# Side-chain swaps in an antibody Fv against PhnA

The target was the alkylphosphonate utilization operon protein PhnA: MWSGDDAVQVVVYRLLSKLAMQDQLDMMYLEEETREWAEAGLVLVEIVRDSNGNILEEGDAVSIIKDLPVKGAGFTAKQGTTVKNIRMVLDDATHIQGRVNGTMIFLKTDFLKKL

The starting Fv, with heavy (HC) and light (LC) chains each numbered sequentially, was: VH: QVQLVQSGAEVKKPGSSVKVSCKASGGSISSYTISWVRQAPGQGLEWMGWILPLLGITNYAQKFQGRVIITADESSNTAYMELNSLKSEDTAVYYCAKDWIKIERGDSYAGPTAFDIWGQGTMVTVSS VL: DIVLTQTPLSLPVSLGDQASISCRSSQSFEEDYDGDILHWYLQKPGQSPKLLIYKVSNRFSGVPDRFSGSGSGTDFTLKISRVEAEDLGVYFCSQIDLDMSITFGAGTKLELK

Predicted complex (target, then binder):
């Protein structure tokens, strides 16, 4: 059932998804089977981005861009705090794992700046 | 005070699976990270994984990745650990343990720290 | 992965002795952060483990002040100033890695001579 044209559509769909190019994705026409095939490959890894859109990766260092109360820990992570050696959260591209004030915490990427 | 009560001892054949339950009382299991730790007879403690039920996040020790499934059911206030493809070396007491920190959703929130409450343990014996 | 090495594995004592138990970590986070995360648990015979010391030196609620924790970098120590019968059992150190995985040391059995 799959053709060479379908395979090209799948590759393009996955590339646009990876680059978060939603406008171009919305303009693609895919038959249901081709869409299902393309989306099956997207389960791998979502791209994690900081507050400026820069890509975050395992082991990066970030800076906190505003004071963040840390729920459950009883402290506030202060603006300007450096968080080193970050780790990704499986299936959650909106947070990273880091250590602040001696506590392992989850930090929302919207409030981080890649260093 | 939260308490954790585990299901009873089990005897299993090699190649089978076991599912141990850990029921919380005195607090919601969803508010805490729940860890599973096992101890073979005369041996030390071995961390298997944890679940953060409020957020649906799990973390498995590499040794058990692919064999262990940790879940939680809010309606019964119970966490579960399922270990598949059992071998004789899986004979152990299996503990559930609650992290001290109460987890709340937010822009930033604490992860696991240290385990303050432990269940009584469940002996799982794997023999032919 | 973190490897925690405890010494000694067995520590025979008389009641009233001072006891000292070592835990060495394969990693230190001290240069990157404001300290290391290391905990101690006690498992008495026939019982579940109990939290004793958290974050190197903080006694958990209800823990007698004869227990003290110290250390930095990769070397940590648990001391008992005067061993009592209820202190007998196996002591485990534990550390949390940056991916929030957990490691235990092999344990130190505190037992009567």
């Amino acid at each position: 059932m799959w053709s060479g044209d379908d395979a090209v559509q799948v590759v393009v769909y996955r590339l646009l998804s990876k680059l978060a190019m939603q406008d171009q994705l919305d303009m693609m026409y895919l038959e249901e089977e081709t869409r299902e095939w393309a989306e099956a490959g997207l389960v791998l890894v979502e791209i994690v981005r900081d507050s400026n859109g820069n890509i975050l990766e395992e082991g990066d260092a970030v800076s906190i861009i505003k004071d963040l109360p840390v729920k459950g820990a009883g402290f506030t992570a202060k603006q300007g705090t450096t968080v080193k050696n970050i780790r990704m959260v499986l299936d959650d591209a909106t947070h990273i794992q880091g250590r602040v004030n001696g506590t392992m915490i989850f930090l929302k990427t919207d409030f981080l700046k890649k260093l | 005070q939260v308490q954790l009560v585990q299901s009873g001892a089990e005897v299993k054949k090699p190649g089978s699976s076991v599912k141990v339950s850990c029921k919380a009382s005195g607090g919601s299991i969803s508010s805490y990270t729940i860890s599973w730790v096992r101890q073979a007879p005369g041996q030390g403690l071995e961390w298997m994984g944890w679940i953060l039920p409020l957020l649906g996040i799990t973390n498995y020790a590499q040794k058990f990745q692919g064999r262990v499934i940790i879940t939680a059911d809010e309606s019964s206030n119970t966490a579960y650990m399922e270990l598949n493809s059992l071998k004789s070396e899986d004979t152990a007491v299996y503990y559930c343990a609650k992290d001290w920190i109460k987890i709340e959703r937010g822009d930033s929130y604490a992860g696991p720290t240290a385990f303050d409450i432990w269940g009584q343990g469940t002996m799982v014996t794997v023999s032919s | 992965d973190i490897v925690l090495t405890q010494t000694p594995l067995s520590l025979p004592v008389s009641l009233g002795d001072q006891a000292s138990i070592s835990c060495r970590s394969s990693q230190s986070f001290e240069e990157d952060y404001d300290g290391d995360i290391l905990h101690w648990y006690l498992q008495k015979p026939g019982q579940s483990p109990k939290l004793l010391i958290y974050k190197v030196s903080n006694r958990f609620s209800g823990v007698p002040d004869r227990f003290s924790g110290s250390g930095s970098g990769t070397d940590f120590t648990l001391k008992i100033s005067r061993v009592e019968a209820e202190d007998l059992g196996v002591y485990f150190c534990s550390q949390i890695d940056l991916d929030m995985s957990i490691t235990f040391g092999a344990g130190t059995k505190l037992e009567l001579k």

All structures and binding outcomes described here were predicted by computer, and none was measured.

## The light-chain loops and the target's M104–F106 strand

Round 1 made the swap LC L98T in CDR3, where the leucine lay against target N85, R87 and M104. Computed binding went down, and the starting design remained the parent. The threonine formed a hydrogen bond to target R87 but gave up the leucine's packing, while LC Y33 traded packing on target K84 for G102. A small polar side chain probably could not repay the loss of nonpolar contact.

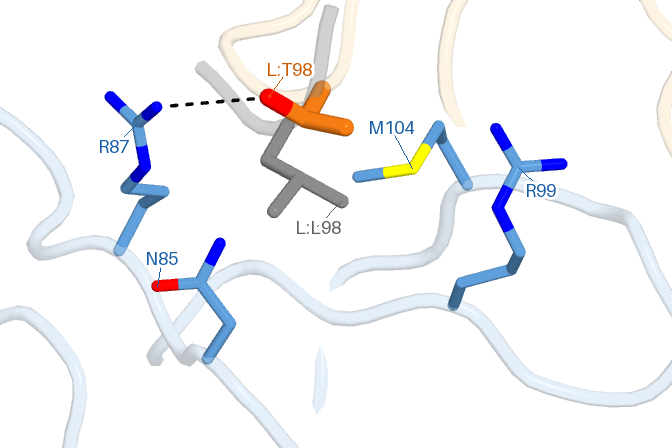
LC L98T, with the old side chain in gray, the new one in orange and target N85, R87, R99 and M104 in blue. The close-ups each come from a single predicted structure, whose polar contacts are dashed; the text goes by what most predictions agree on, which may be fewer bonds.

Round 2 tested HC L52F/A110W. HC L52 in CDR2 rested on target F106, and HC A110 in CDR3 lightly brushed target V70, K71, A73 and T103 through F106. The pair was predicted to weaken binding severely. No reliable pose emerged, so the new contacts were unknown. Both swaps added bulk close to the target, making crowding plausible, but neither could be singled out.

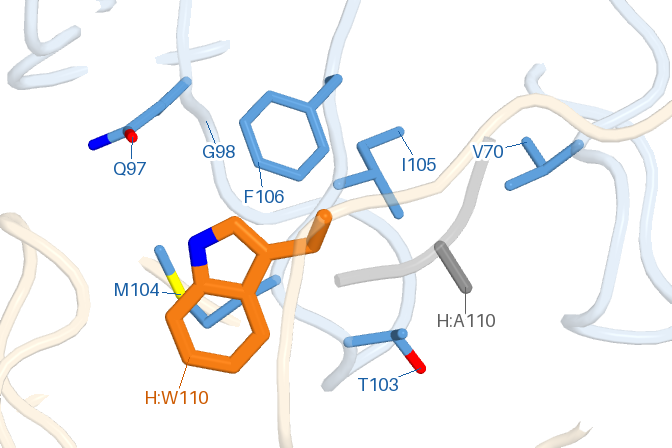
HC A110W, overlaid on the parent's pose, among target V70, Q97, T103, M104, I105 and F106.

In round 3, the swaps were LC Y33F/M100E. The tyrosine, in CDR1, hydrogen-bonded to the backbone of target K84 and packed against K84 and R99; the methionine, in CDR3, contacted target Q97, M104, I105 and F106. This combination was expected to reduce affinity greatly, and the complex could not be modelled with confidence. Removing the hydroxyl ruled out its hydrogen bond, while the glutamate may have placed a charge on a largely nonpolar patch, where shedding water is costly.

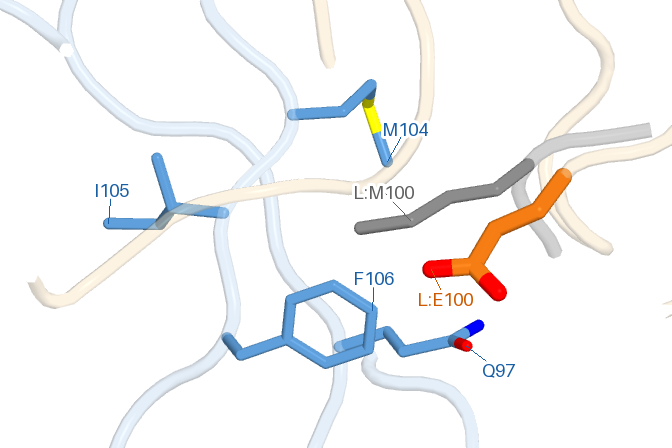
LC M100E, superimposed on the parent's pose, beside target Q97, M104, I105 and F106.

Round 4 introduced LC D36E at a CDR1 position that only grazed target R99. The modelled interface deteriorated. The glutamate made marginal contact with target G102, and its neighbours lost their hold: LC G35 no longer hydrogen-bonded to target R99, and LC Y33 and LC L98 stopped packing against target K84 and R87, respectively. Although the charge was conserved, the extra methylene apparently unsettled the surrounding loops.

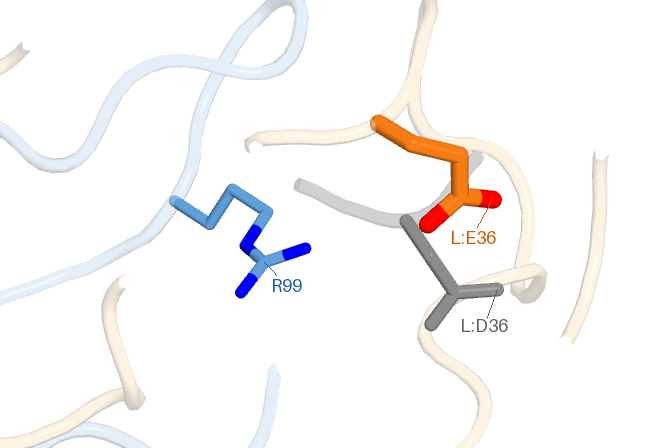
LC D36E near target R99.

## Heavy-chain CDR3 and its flanking loops

Round 5 made HC S108L, replacing a serine whose backbone hydrogen-bonded to that of target K71. The swap was expected to hurt binding, so the starting design was again retained. The leucine reached a hydrophobic cluster of target L68, V70, I105 and L107, but the K71 bond disappeared, and HC D107 lost both its backbone hydrogen bond and its salt bridge with target K108. Accommodating the leucine likely displaced the loop at a cost greater than the packing returned.

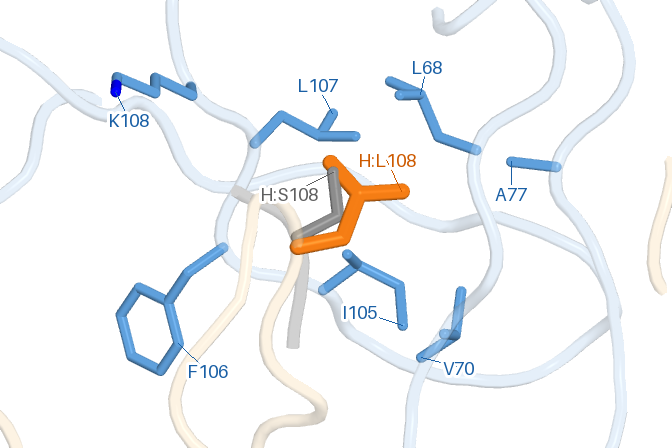
HC S108L with target L68, V70, I105, L107 and K108.

Round 6 turned to the adjacent residue with HC Y109F. The tyrosine packed against target F106 and shared a backbone hydrogen bond with it. Computed binding went up, and this variant became the parent. The phenylalanine kept those interactions and also contacted target K71 and H95. Nearby, HC R105 gained a salt bridge to target D92, the HC G106 backbone bonded to target H95, and HC S108 settled against target L68. Without a hydroxyl to solvate, the ring probably seated more closely and drew the loop with it.

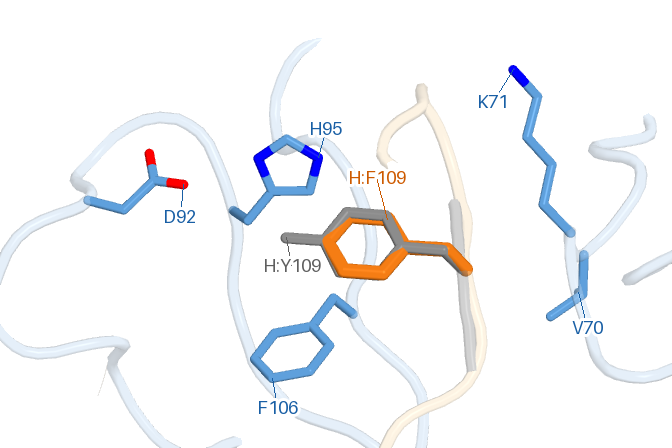
HC Y109F surrounded by target V70, K71, D92, H95 and F106.

Round 7 tested LC Y33F alone. In the new parent, this tyrosine only skimmed target K84 and R99. Predicted binding was essentially unchanged, and the swap was not kept. The phenylalanine stayed at the fringe of target R99, so the hydroxyl seemed dispensable here. This pointed toward LC M100E as the main problem in round 3, although the parents differed.

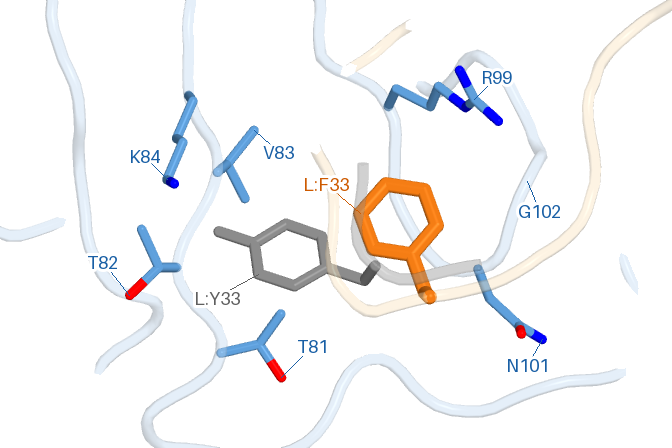
LC Y33F near target K84, R99, N101 and G102.

Round 8 combined HC L52W with LC M100N. Both original residues touched target F106, and the methionine also covered target Q97, M104 and I105. Together, the swaps were predicted to weaken binding. The tryptophan scarcely reached target H95, and the asparagine packed only against target M104. LC G35, LC I37 and LC L98 also lost contacts with target R99, M104 and R87, respectively. Reduced hydrophobic coverage around target F106 was a likely cause, to which either swap could have contributed.

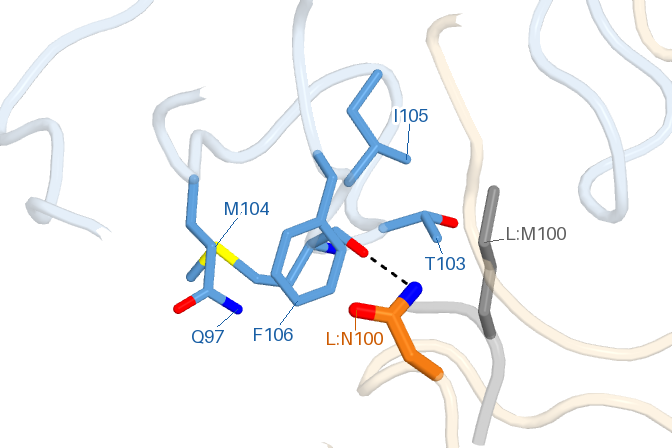
LC M100N, with the parent overlaid on the new pose, beside target Q97, T103, M104, I105 and F106.

Round 9 paired HC S108N with LC D34S. HC S108 now lay against target L68 and V70 while bonding to the K71 backbone; LC D34 packed against target N101 and hydrogen-bonded to the backbones of N101 and G102. The modelled interface improved, and both swaps were carried forward.

In a shifted pose, HC N108 preserved the bond to target K71, contacted L68, L107 and K108, and hydrogen-bonded to the K108 backbone. LC S34 merely brushed target A73. HC W50 replaced HC L52 against target F106, HC I101 and HC K102 engaged target K71 as HC E104 left it, and the HC R105 salt bridge was lost. Unlike leucine, asparagine may have added packing while satisfying nearby backbone groups, but its effect was not separated from that of LC D34S.

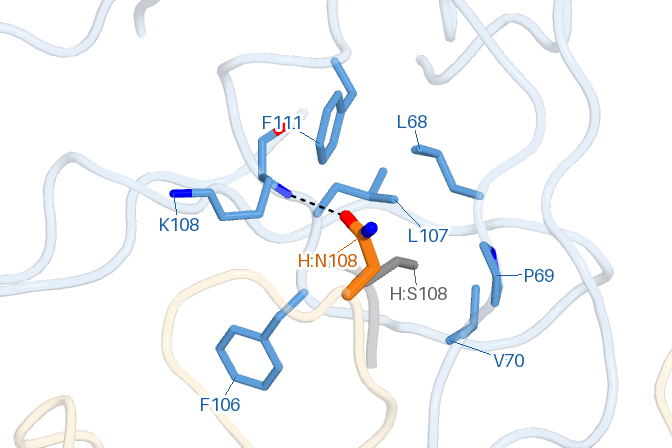
HC S108N with target L68, P69, V70, L107 and K108.

## Around target K71

Round 10 applied HC I101D/F109Y. The isoleucine packed against target K71, and the phenylalanine against target K71, H95 and F106. Computed binding fell sharply. The aspartate made only glancing contact with target K71 and G72, while the tyrosine kept just its interactions with F106. HC I103 and HC N108 gained contacts, but HC W50, HC I57 and HC T113 lost packing. Restoring the tyrosine reversed round 6 and probably explained part of the decline; the aspartate, despite the nearby lysine, formed no compensating salt bridge.

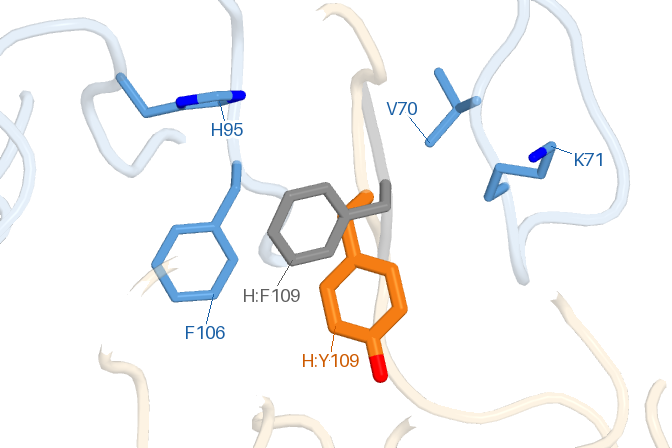
HC F109Y beside target V70, K71, H95 and F106.

Round 11 tested HC I101L/D107A. Both original side chains rested against target K71, and the aspartate also formed a salt bridge with it and bonded through its backbone to target H95. The pair was expected to reduce affinity substantially. The leucine packed against target K71 and G72, and the alanine retained the K71 packing and the H95 bond. The missing salt bridge was thus the most visible explanation, though a penalty from the altered branching at HC 101 could not be excluded.

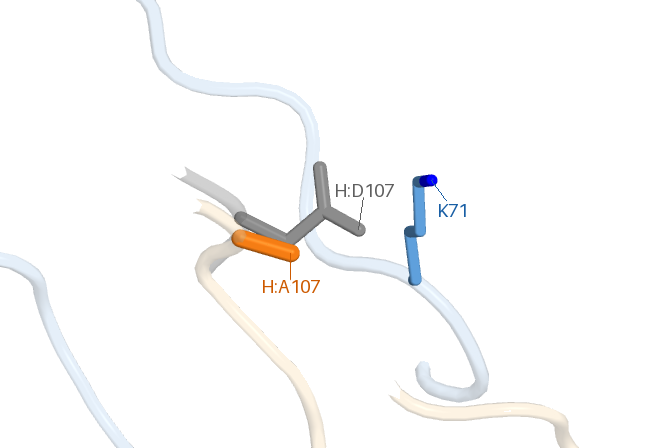
HC D107A next to target K71.

In round 12, HC I101K/F109D replaced the isoleucine on target K71 and the ring that touched target K71, H95 and F106. The modelled interface deteriorated drastically, leaving no dependable pose. The new lysine may have been repelled by target K71, and aspartate offered little substitute for an aromatic surface, but their separate effects were unresolved.

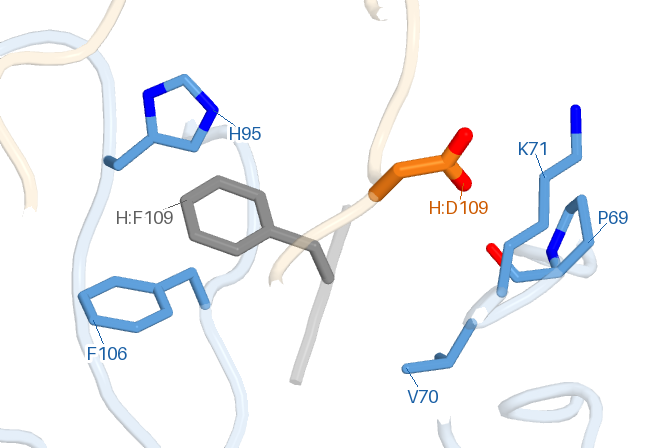
HC F109D with target P69, V70, K71, H95 and F106.

Round 13 made HC D107Y/N108R. The aspartate supplied the salt bridge to target K71, while the asparagine lay against target L68, L107 and K108 and bonded to the K71 and K108 backbones. These swaps were expected to hurt binding badly, and the round 9 design remained the parent. The variant could not be placed reliably on the target. Plausibly, both side chains were too large, and exchanging negative for positive charge was unfavorable near the target's lysines.

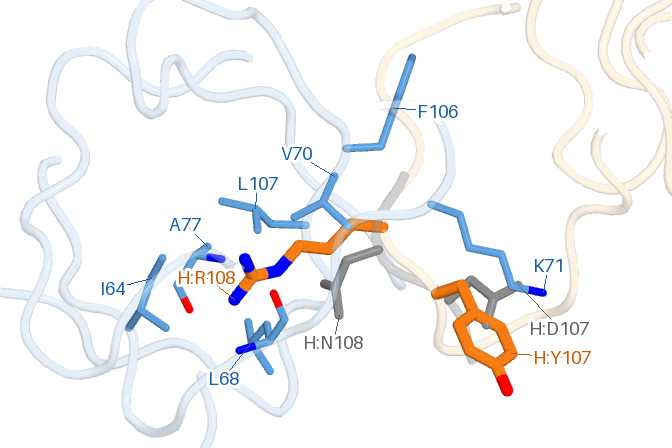
HC D107Y/N108R, overlaid on the parent's pose, near target L68, V70, K71, F106 and L107.

## Along the target's R99–K108 segment

Round 14 introduced LC D32Y/I96D, in CDR1 and CDR3. Neither original residue touched the target consistently in the parent. The pair was predicted to strengthen binding and was carried forward. LC Y32 packed against target G102, whereas LC D96 still made no stable contact. LC L98 gained packing against target T103 and a backbone hydrogen bond with M104, and LC D99 formed a salt bridge with target R99, although LC M100 lost contact with target I105. The ring may have suited the exposed backbone at the glycine, and the aspartate may have reshaped CDR3 indirectly; neither was tested alone.

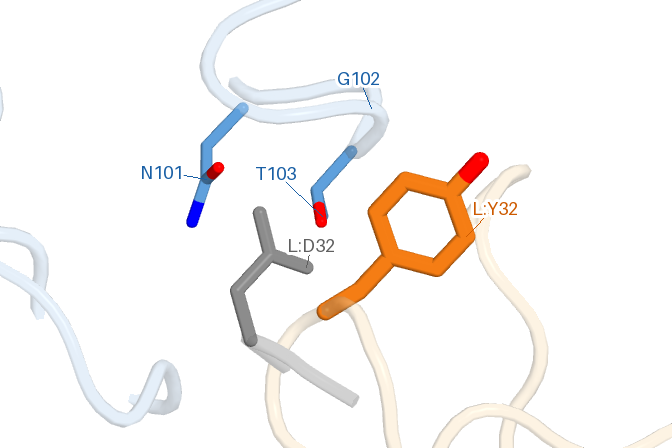
LC D32Y, with the parent superimposed on the new pose, beside target N101, G102 and T103.

Round 15 tested HC F109L, changing the residue that packed against target K71, H95 and F106 and bonded to the F106 backbone. Computed binding went down steeply, and no trustworthy pose was found. Because leucine is also nonpolar, this single swap suggested that the site needed the size and flat face of a ring as well as hydrophobicity.

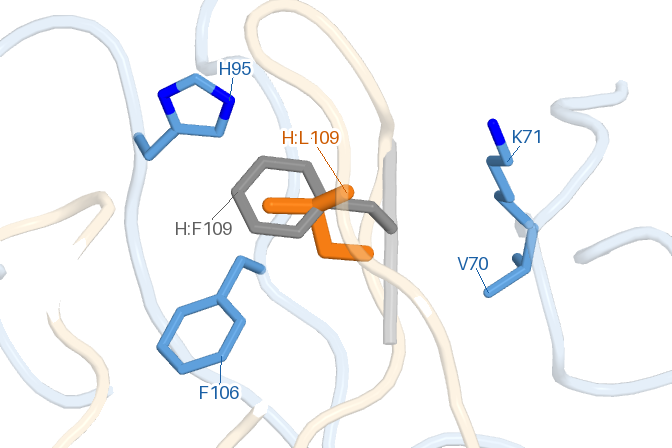
HC F109L among target V70, K71, H95 and F106.

Round 16 made HC G106E/A110W. The glycine lightly touched target K108 and F111, and the alanine shared a backbone hydrogen bond with target K71. The combination was expected to reduce affinity markedly and was not kept. The glutamate formed a salt bridge with target K108 but also came close to the negative charge of target D110. The tryptophan retained the backbone bond and packed against target G72, A73 and T103. These added contacts did not explain so large a loss; charge repulsion, loss of glycine's flexibility or strain from the bulky ring might have outweighed them.

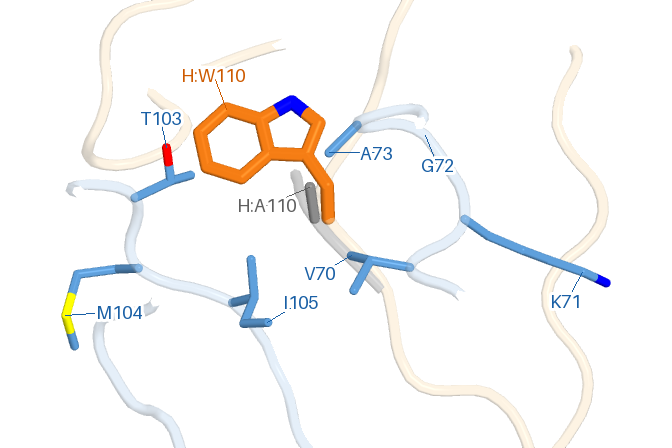
HC A110W with target V70, K71, G72, A73 and T103.

## The assembled interface

The best design came from round 14, carried HC S108N/Y109F and LC D32Y/D34S/I96D, and had a confidently modelled interface with far better computed binding than the start. Its sequence was: VH: QVQLVQSGAEVKKPGSSVKVSCKASGGSISSYTISWVRQAPGQGLEWMGWILPLLGITNYAQKFQGRVIITADESSNTAYMELNSLKSEDTAVYYCAKDWIKIERGDNFAGPTAFDIWGQGTMVTVSS VL: DIVLTQTPLSLPVSLGDQASISCRSSQSFEEYYSGDILHWYLQKPGQSPKLLIYKVSNRFSGVPDRFSGSGSGTDFTLKISRVEAEDLGVYFCSQDDLDMSITFGAGTKLELK

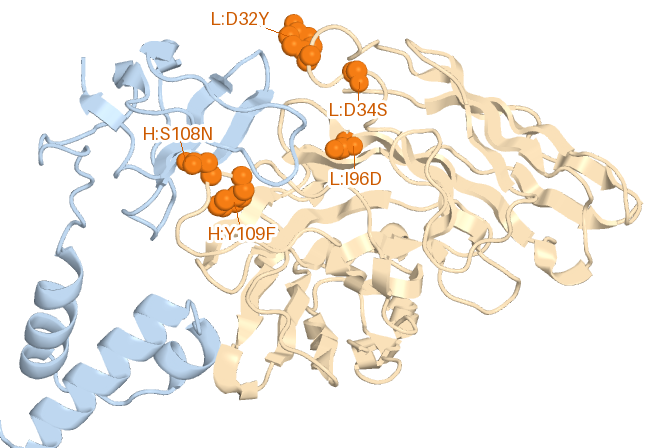
The final complex, with the target in pale blue, the binder in pale orange and side chains that differ from the start as orange spheres.

The predictions favored an HC CDR3 that hydrogen-bonded to the backbones of target K71, F106 and K108. The clearest preference was at HC 109, where phenylalanine outperformed tyrosine and leucine in single swaps. Paired swaps suggested a compact amide at HC 108, an aspartate at HC 107 to pair with target K71, isoleucine at HC 101 to pack against the same lysine, and small residues at HC 106 and HC 110.

Around this loop, the models favored nonpolar coverage of target F106 by HC W50, HC I57 and LC M100, and leucine at LC 98 along target T103 and M104. LC Y32 against target G102 and LC D99 opposite target R99 completed the edge, while the LC Y33 hydroxyl appeared optional when tested. The predictions argued against leucine at HC 108, threonine at LC 98 and a longer acid at LC 36. Less directly, they disfavored charge at HC 101 or HC 109, polar residues at LC 100, and bulky rings at HC 52 or HC 110.